Designing a nanobody against a Thermaceae c-type cytochrome

The target is a c-type cytochrome from Thermaceae, possibly one domain of it: MARKAAPWLPTVLLLALALALGQGGPQAQPKAPSPQAQQLELGKQTYQKHCASCHDQGALVLVGKDPLNRLTRYRTAKGLFDYLTIAMPPTNPGGLKDEEYWALIAFILAENKILPPDVVVGQGNGAQIPIRPPGP

The starting nanobody, numbered sequentially along its chain, is: QVQLQESGGGLVQAGGSLRLSCAASGSTSNINIFGWYRQAPGKQRELVAVIADDKTFYADSVKGRFTISRDNAKNTVYLQMDSLRPEDTAVYYCNAEQFGPTFEDYWGQGTQVTVSS

The two are predicted to dock like this:
Amino acid sequence: MARKAAPWLPTVLLLALALALGQGGPQAQPKAPSPQAQQLELGKQTYQKHCASCHDQGALVLVGKDPLNRLTRYRTAKGLFDYLTIAMPPTNPGGLKDEEYWALIAFILAENKILPPDVVVGQGNGAQIPIRPPGP
Amino acid sequence: QVQLQESGGGLVQAGGSLRLSCAASGSTSNINIFGWYRQAPGKQRELVAVIADDKTFYADSVKGRFTISRDNAKNTVYLQMDSLRPEDTAVYYCNAEQFGPTFEDYWGQGTQVTVSS
């Protein structure tokens, strides 16, 4: 099917005008959850469902108690993903969807203050997201 | 109450091989995951290999050269290290993860591996 600009051209102009009219203050436009915020919500739900009962207590805390010392051994988000997919959860190792593991990683990194802004963590960028303390 | 003892480290020339062993003793029921980690001087400790049940993982830097395995009857995990390179020089640590009332891990004292060029 050939695409015609005419059916969506008025919509593009209306969106452009709405954006121009919405230039008053940073909150003039409706808020949609960013892709990162959507991933973080999935990560939070995944953590609560599958991880928290073991990891909120004991030596292997992942959030809240300065767990970065234990997380840096995985070096990158991809390193952590590779470990989690074969080892966690221990009752069903590798049993989550890949999307859930990536979201879990994003949540853990965000809770430890090392998730870059506007990043959605995944196979395409996981090797380039380091796990190290903020500032030496 | 788990003790881990590494052995098999030493000095080897590049291209050579070593086999590390890690024997677990004490209250060893419910150890689900063994891992090998390494730390070179001035570097952070890094994951080398993990075994969980019948699944294994290897860091990219060692894939095809290192093999993790376990003998459940002996509560021992092994790291076969082939085609060694000077950058493999580090203290190698065994780690065990145990499931009980809380989730705990244990570390060995480490064994030095030195690969000369």
């Amino acid at each position: 099917m050939a695409r015609k600009a005419a059916p969506w051209l008025p919509t593009v102009l209306l969106l452009a005008l709405a954006l121009a009219l919405g230039q008053g203050g940073p909150q003039a436009q409706p808020k949609a959850p960013s892709p990162q915020a959507q991933q973080l919500e999935l990560g939070k739900q995944t953590y609560q469902k599958h991880c928290a009962s073991c990891h909120d207590q004991g030596a292997l805390v992942l959030v809240g108690k300065d767990p970065l010392n234990r997380l840096t051994r995985y070096r990158t988000a991809k390193g952590l993903f590779d470990y989690l997919t074969i080892a966690m959860p221990p009752t069903n190792p590798g049993g989550l969807k890949d999307e859930e593991y990536w979201a879990l990683i994003a949540f853990i990194l965000a809770e430890n203050k090392i998730l870059p802004p506007d990043v959605v963590v995944g196979q395409g960028n996981g090797a380039q997201i380091p796990i190290r303390p903020p500032g030496p | 109450q788990v003790q881990l003892q590494e052995s098999g480290g030493g000095l080897v020339q590049a291209g050579g091989s070593l086999r590390l062993s890690c024997a677990a003793s004490g209250s060893t029921s419910n150890i689900n995951i063994f891992g090998w980690y390494r730390q070179a001087p001035g570097k952070q400790r890094e994951l080398v290999a993990v075994i969980a049940d019948d699944k294994t993982f290897y860091a990219d830097s060692v894939k095809g050269r290192f093999t993790i395995s376990r003998d459940n009857a002996k509560n021992t995990v092994y790291l076969q290290m082939d085609s060694l390179r000077p950058e493999d020089t580090a203290v190698y640590y065994c780690n065990a993860e145990q499931f009980g009332p809380t989730f705990e891990d244990y570390w060995g004292q480490g064994t030095q591996v030195t690969v000369s060029s």

All structures and outcomes here are computed rather than measured, so real binding may differ.

Q: The starting binder is the first template. Its I33 rests on target A87, E97 hydrogen-bonds to target Y83, and T102 grazes target Q57 and G58. What does I33V/E97K/T102V do?

A: Predicted affinity decreases sharply, and no reliable binding pose emerges. Reversing the charge of Y83's partner may contribute, but no swap is isolated.

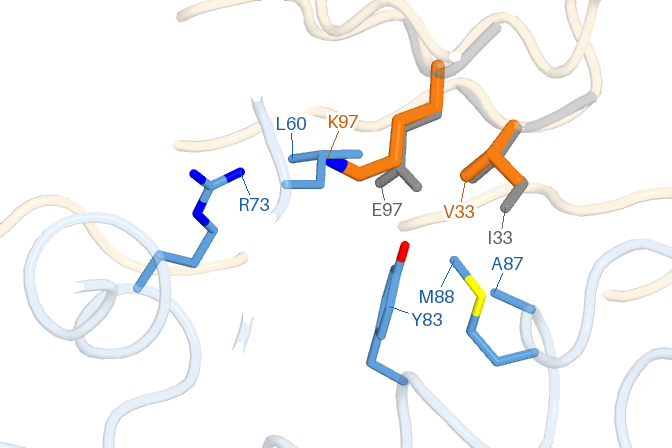
I33V and E97K, laid onto the template's pose near target Y83 and A87, with old side chains gray, new ones orange and target residues blue. Throughout, dashed lines are the polar contacts of just the one model drawn; the discussion ignores those that don't recur across predictions.

Q: Binder F103, in CDR3, lies against target C54, H55, L60 and M88, while D105 touches target L60 and forms a salt bridge with R73. How does I33A/F103W/D105E fare?

A: Predicted affinity hardly changes, so the template stays. A33 loses the target, but binder N32 reaches target A87 and P90. W103 trades C54 for P90, and E105 keeps the salt bridge. These changes may offset one another.

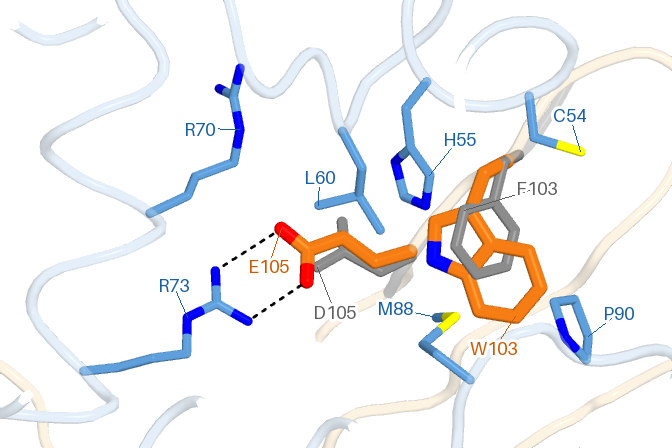
F103W and D105E near target L60, R73, M88 and P90.

Q: In CDR2, binder K55 hydrogen-bonds to the backbone of target P93. What follows from K55N/T102S/D105S, which also replaces the lightly touching T102 and the salt-bridging D105?

A: A large predicted loss follows, with no dependable pose. Removing the acid facing target R73 is one possible cause.

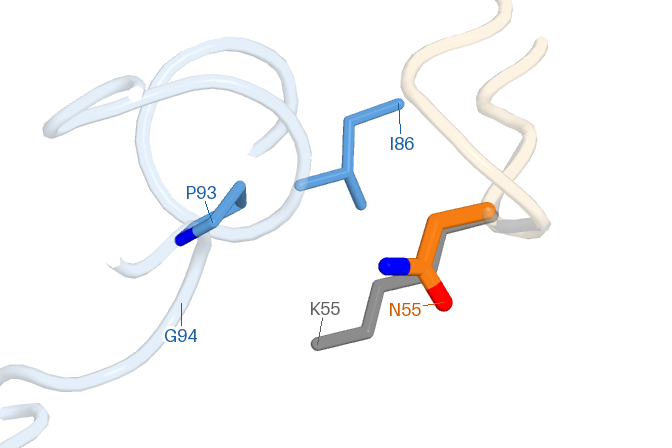
K55N, laid onto the template's pose near target I86 and P93.

Q: Binder A52, also in CDR2, only brushes target I86 and A87. What about A52N?

A: Predicted affinity increases, and this candidate becomes the template. N52 hydrogen-bonds to the backbone of I86, which alanine's side chain cannot do. That bond probably helps outweigh the loss of binder K55's bond to P93 and D105's salt bridge.

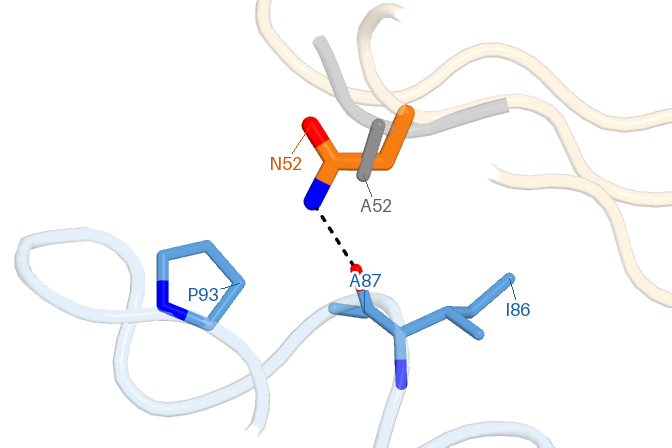
A52N beside target I86 and A87.

Q: Binder T56 skims target I86, F103 covers the patch around target L60, and E104 skims target G58 to L60. How does T56W/F103E/E104S compare?

A: The modelled interface deteriorates. W56 adds no real contact, S104 has no steady partner, and E103 touches only target A59. Replacing a ring with a charge on a largely nonpolar patch may be the cost, although both links lost with A52N return.

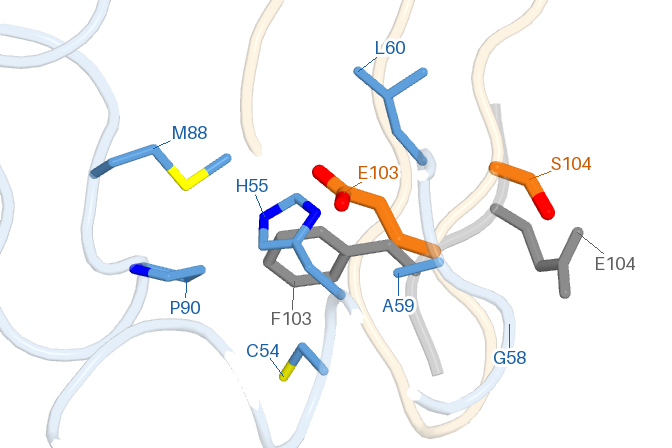
F103E and E104S near target A59, L60 and M88.

Q: Binder F57, in CDR2, sits against target D82 and I86. What happens with F57W?

A: The swap is predicted to weaken binding greatly, leaving no credible pose. The wider, rigid ring may not fit against this target helix.

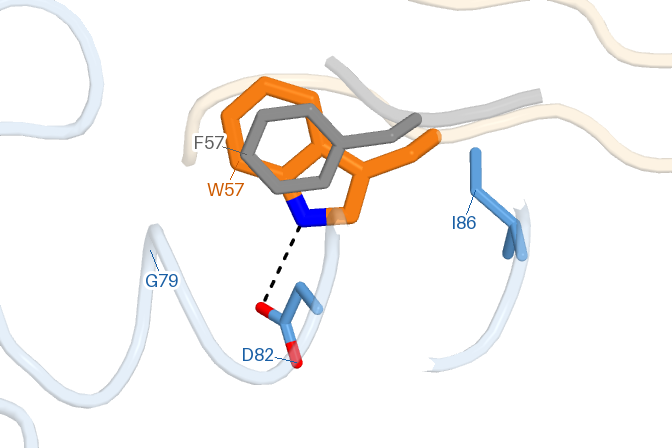
F57W near target D82 and I86.

Q: And F57K, facing the same target residues?

A: Predicted affinity is essentially level, and the template is kept. The pose shifts, but K57 still lies against D82 and I86. Lysine's flexible carbon chain can apparently stand in for the ring.

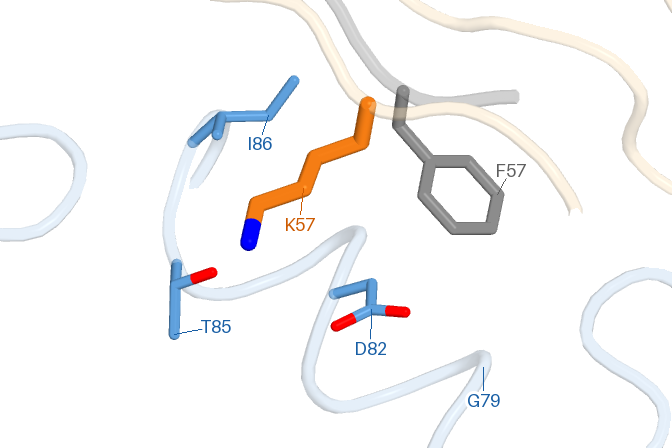
F57K near target D82 and I86.

Q: Binder F103, E104 and D105 all lie by target L60, with F103 also reaching C54, H55 and M88. What does F103W/E104K/D105W bring?

A: It is computed to be strongly unfavorable, and no trustworthy pose is found. W103 was tolerated earlier, so suspicion falls on the added bulk at 105 or the removal of acids near target R70 and R73.

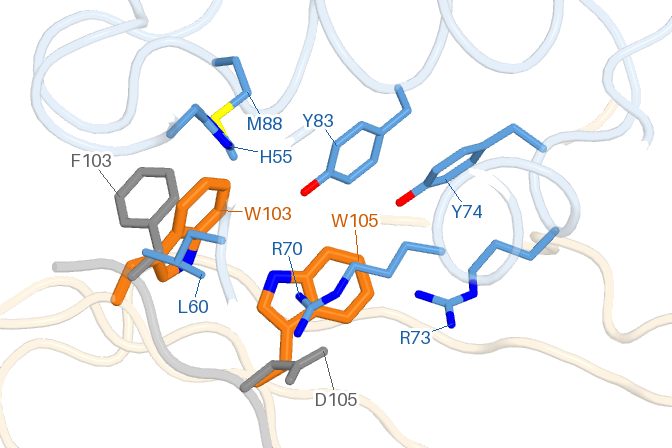
F103W and D105W near target L60, R70 and R73.

Q: Binder I33, in CDR1, touches target A87. What is the effect of I33L alone?

A: Predicted affinity decreases. L33 reaches target Y83 as well, but binder L47 stops packing against target R73, and F99 against M88. The new shape may unsettle contacts elsewhere.

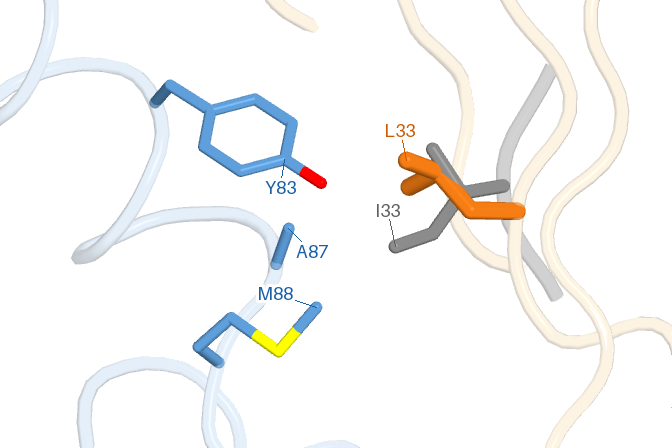
I33L near target Y83 and A87.

Q: Binder I33 meets target A87, N52 bonds to the target's I86 backbone, and T102 makes only glancing contact. How does I33M/N52F/T102W do?

A: The predicted loss is severe, with no convincing pose. Phenylalanine cannot make N52's hydrogen bond, though crowding from any of the swaps could also matter.

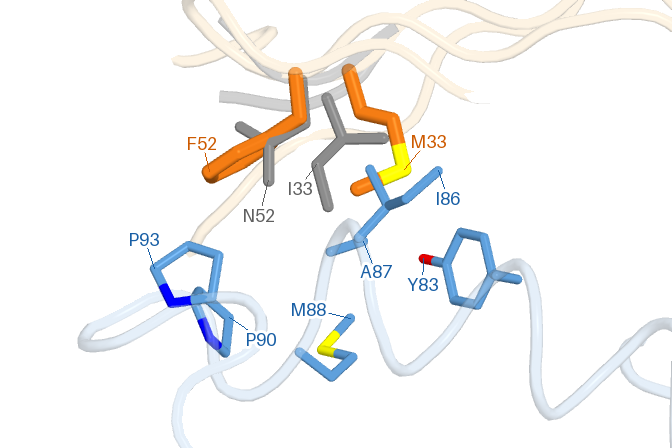
I33M and N52F near target Y83, I86 and A87.

Q: Binder I33 touches target A87, F57 touches D82 and I86, and D105 touches L60. What comes of I33L/F57K/D105E?

A: The modelled interface improves greatly, making this the new template. In a shifted pose, L33 lies on target Y83 and I86, K57 keeps D82 and I86, and E105 forms salt bridges with R70 and R73. Binder D60, in the framework, also pairs with target K78.

Glutamate's extra reach may help, but I33L alone was a predicted loss, F57K alone was neutral, and D105E was never tried alone. The swaps seem to depend on one another.

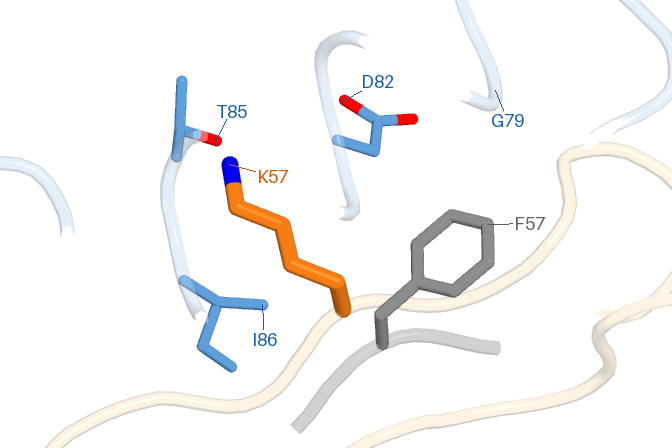
F57K near target D82 and I86.

Q: Binder K55 now rests on target I86. What about K55T?

A: This is predicted to weaken binding. T55 still touches I86, and binder L33 adds target A87, so the contacts do not explain the decline.

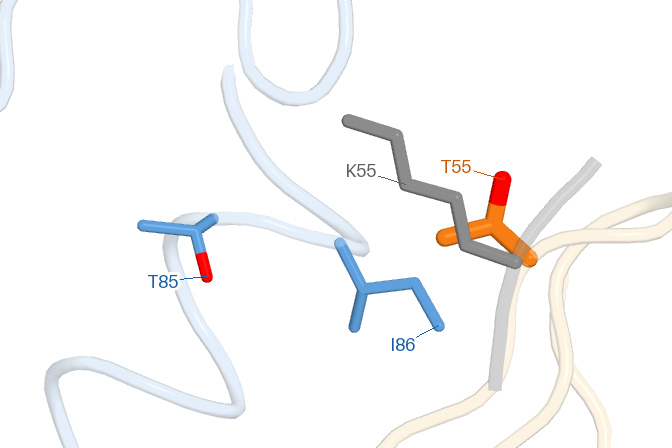
K55T near target T85 and I86.

Q: Binder V50, in CDR2, also sits against target I86. How does V50T compare?

A: Predicted affinity decreases steeply. T50 keeps that contact, while binder W107 loses target R73. Threonine resembles valine in shape, so the likely penalty is a hydroxyl pressed against a nonpolar surface.

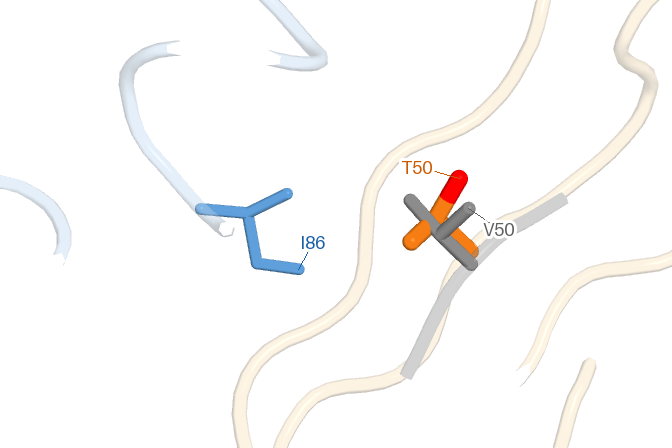
V50T beside target I86.

Q: Binder K57 lies along target D82 and I86. What does K57R change?

A: Predicted affinity stays about the same, so K57 remains. R57 keeps those contacts and hydrogen-bonds to target T85, but an extra bond need not bring a net gain.

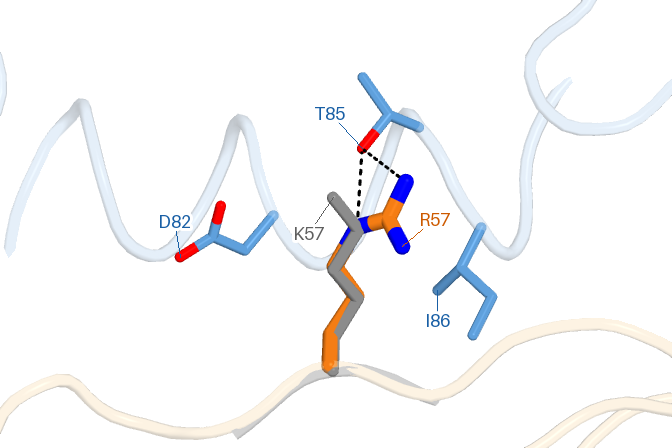
K57R near target D82, T85 and I86.

Q: Binder F34 has no steady target contact, K55 touches target I86, and E97 packs against and bonds to target Y83. What results from F34M/K55R/E97L?

A: There is no clear predicted gain or loss, and the template stands. M34 stays off the target, R55 adds a bond to the target's T85 backbone, and L97 only brushes Y83. Binder V50 and F99 gain contacts with target Y83 and T91, respectively, perhaps compensating for E97's lost bond.

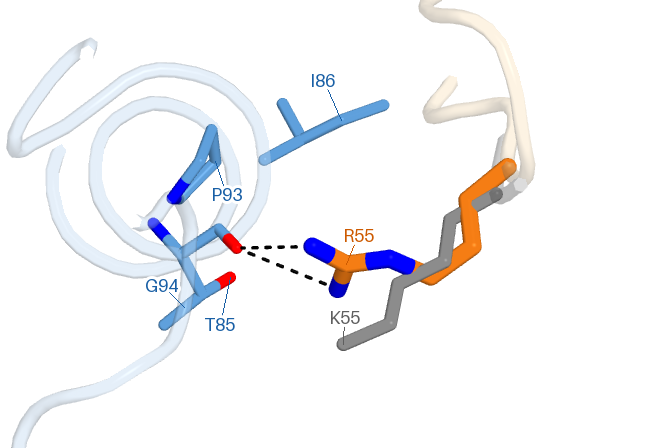
K55R near target T85 and I86.

Q: Binder I51 grazes target I86, N52 bonds to that residue's backbone, and E97 bonds to target Y83. How does I51V/N52I/E97D fare?

A: The modelled interface deteriorates badly. V51 loses contact and D97 keeps the bond to Y83, while I52 touches target I86 and P93 without a hydrogen bond. That missing bond is a plausible cause, though not an isolated one.

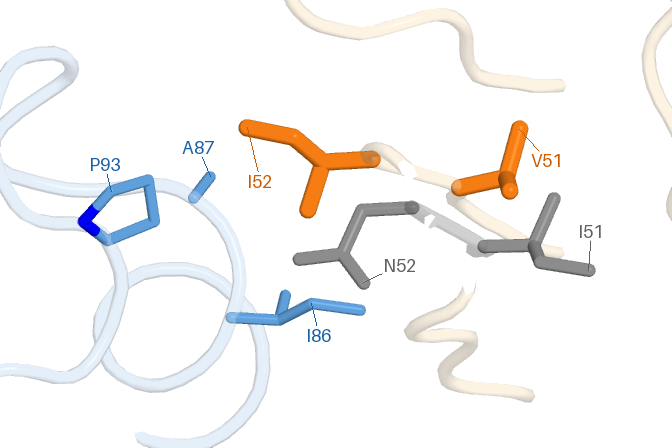
N52I and I51V near target I86 and P93.

The best design carries I33L/A52N/F57K/D105E and is predicted to bind far more strongly than the start: QVQLQESGGGLVQAGGSLRLSCAASGSTSNINLFGWYRQAPGKQRELVAVINDDKTKYADSVKGRFTISRDNAKNTVYLQMDSLRPEDTAVYYCNAEQFGPTFEEYWGQGTQVTVSS

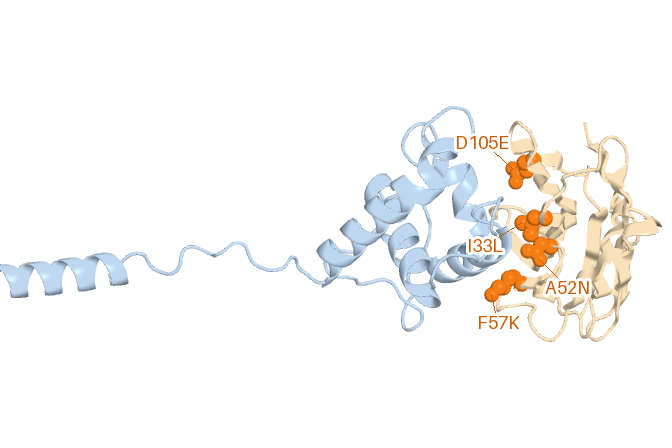
The final complex, with the target pale blue, the binder pale orange and the changed side chains as orange spheres.

The predictions favor a binder that surrounds target I86, with nonpolar valine at 50, asparagine at 52 to bond to the target backbone, and long, basic side chains at 55 and 57. Leucine at 33, against target Y83 and I86, is favored only in combination. Binder E97 also bonds to Y83, although that bond appears replaceable.

Elsewhere, the predictions favor an aromatic ring at 103 against target L60 and acids facing the target's basic residues: E105 with R70 and R73, E46 with R75, and D60 with K78. The binder's Y37, L47 and W107 also meet R73, though these framework residues were never varied.

They disfavor threonine at 50 or 55 and tryptophan at 57. Less certainly, since these swaps came in groups, they disfavor nonpolar replacements for N52, an acid at 103, and losing the acid at 105.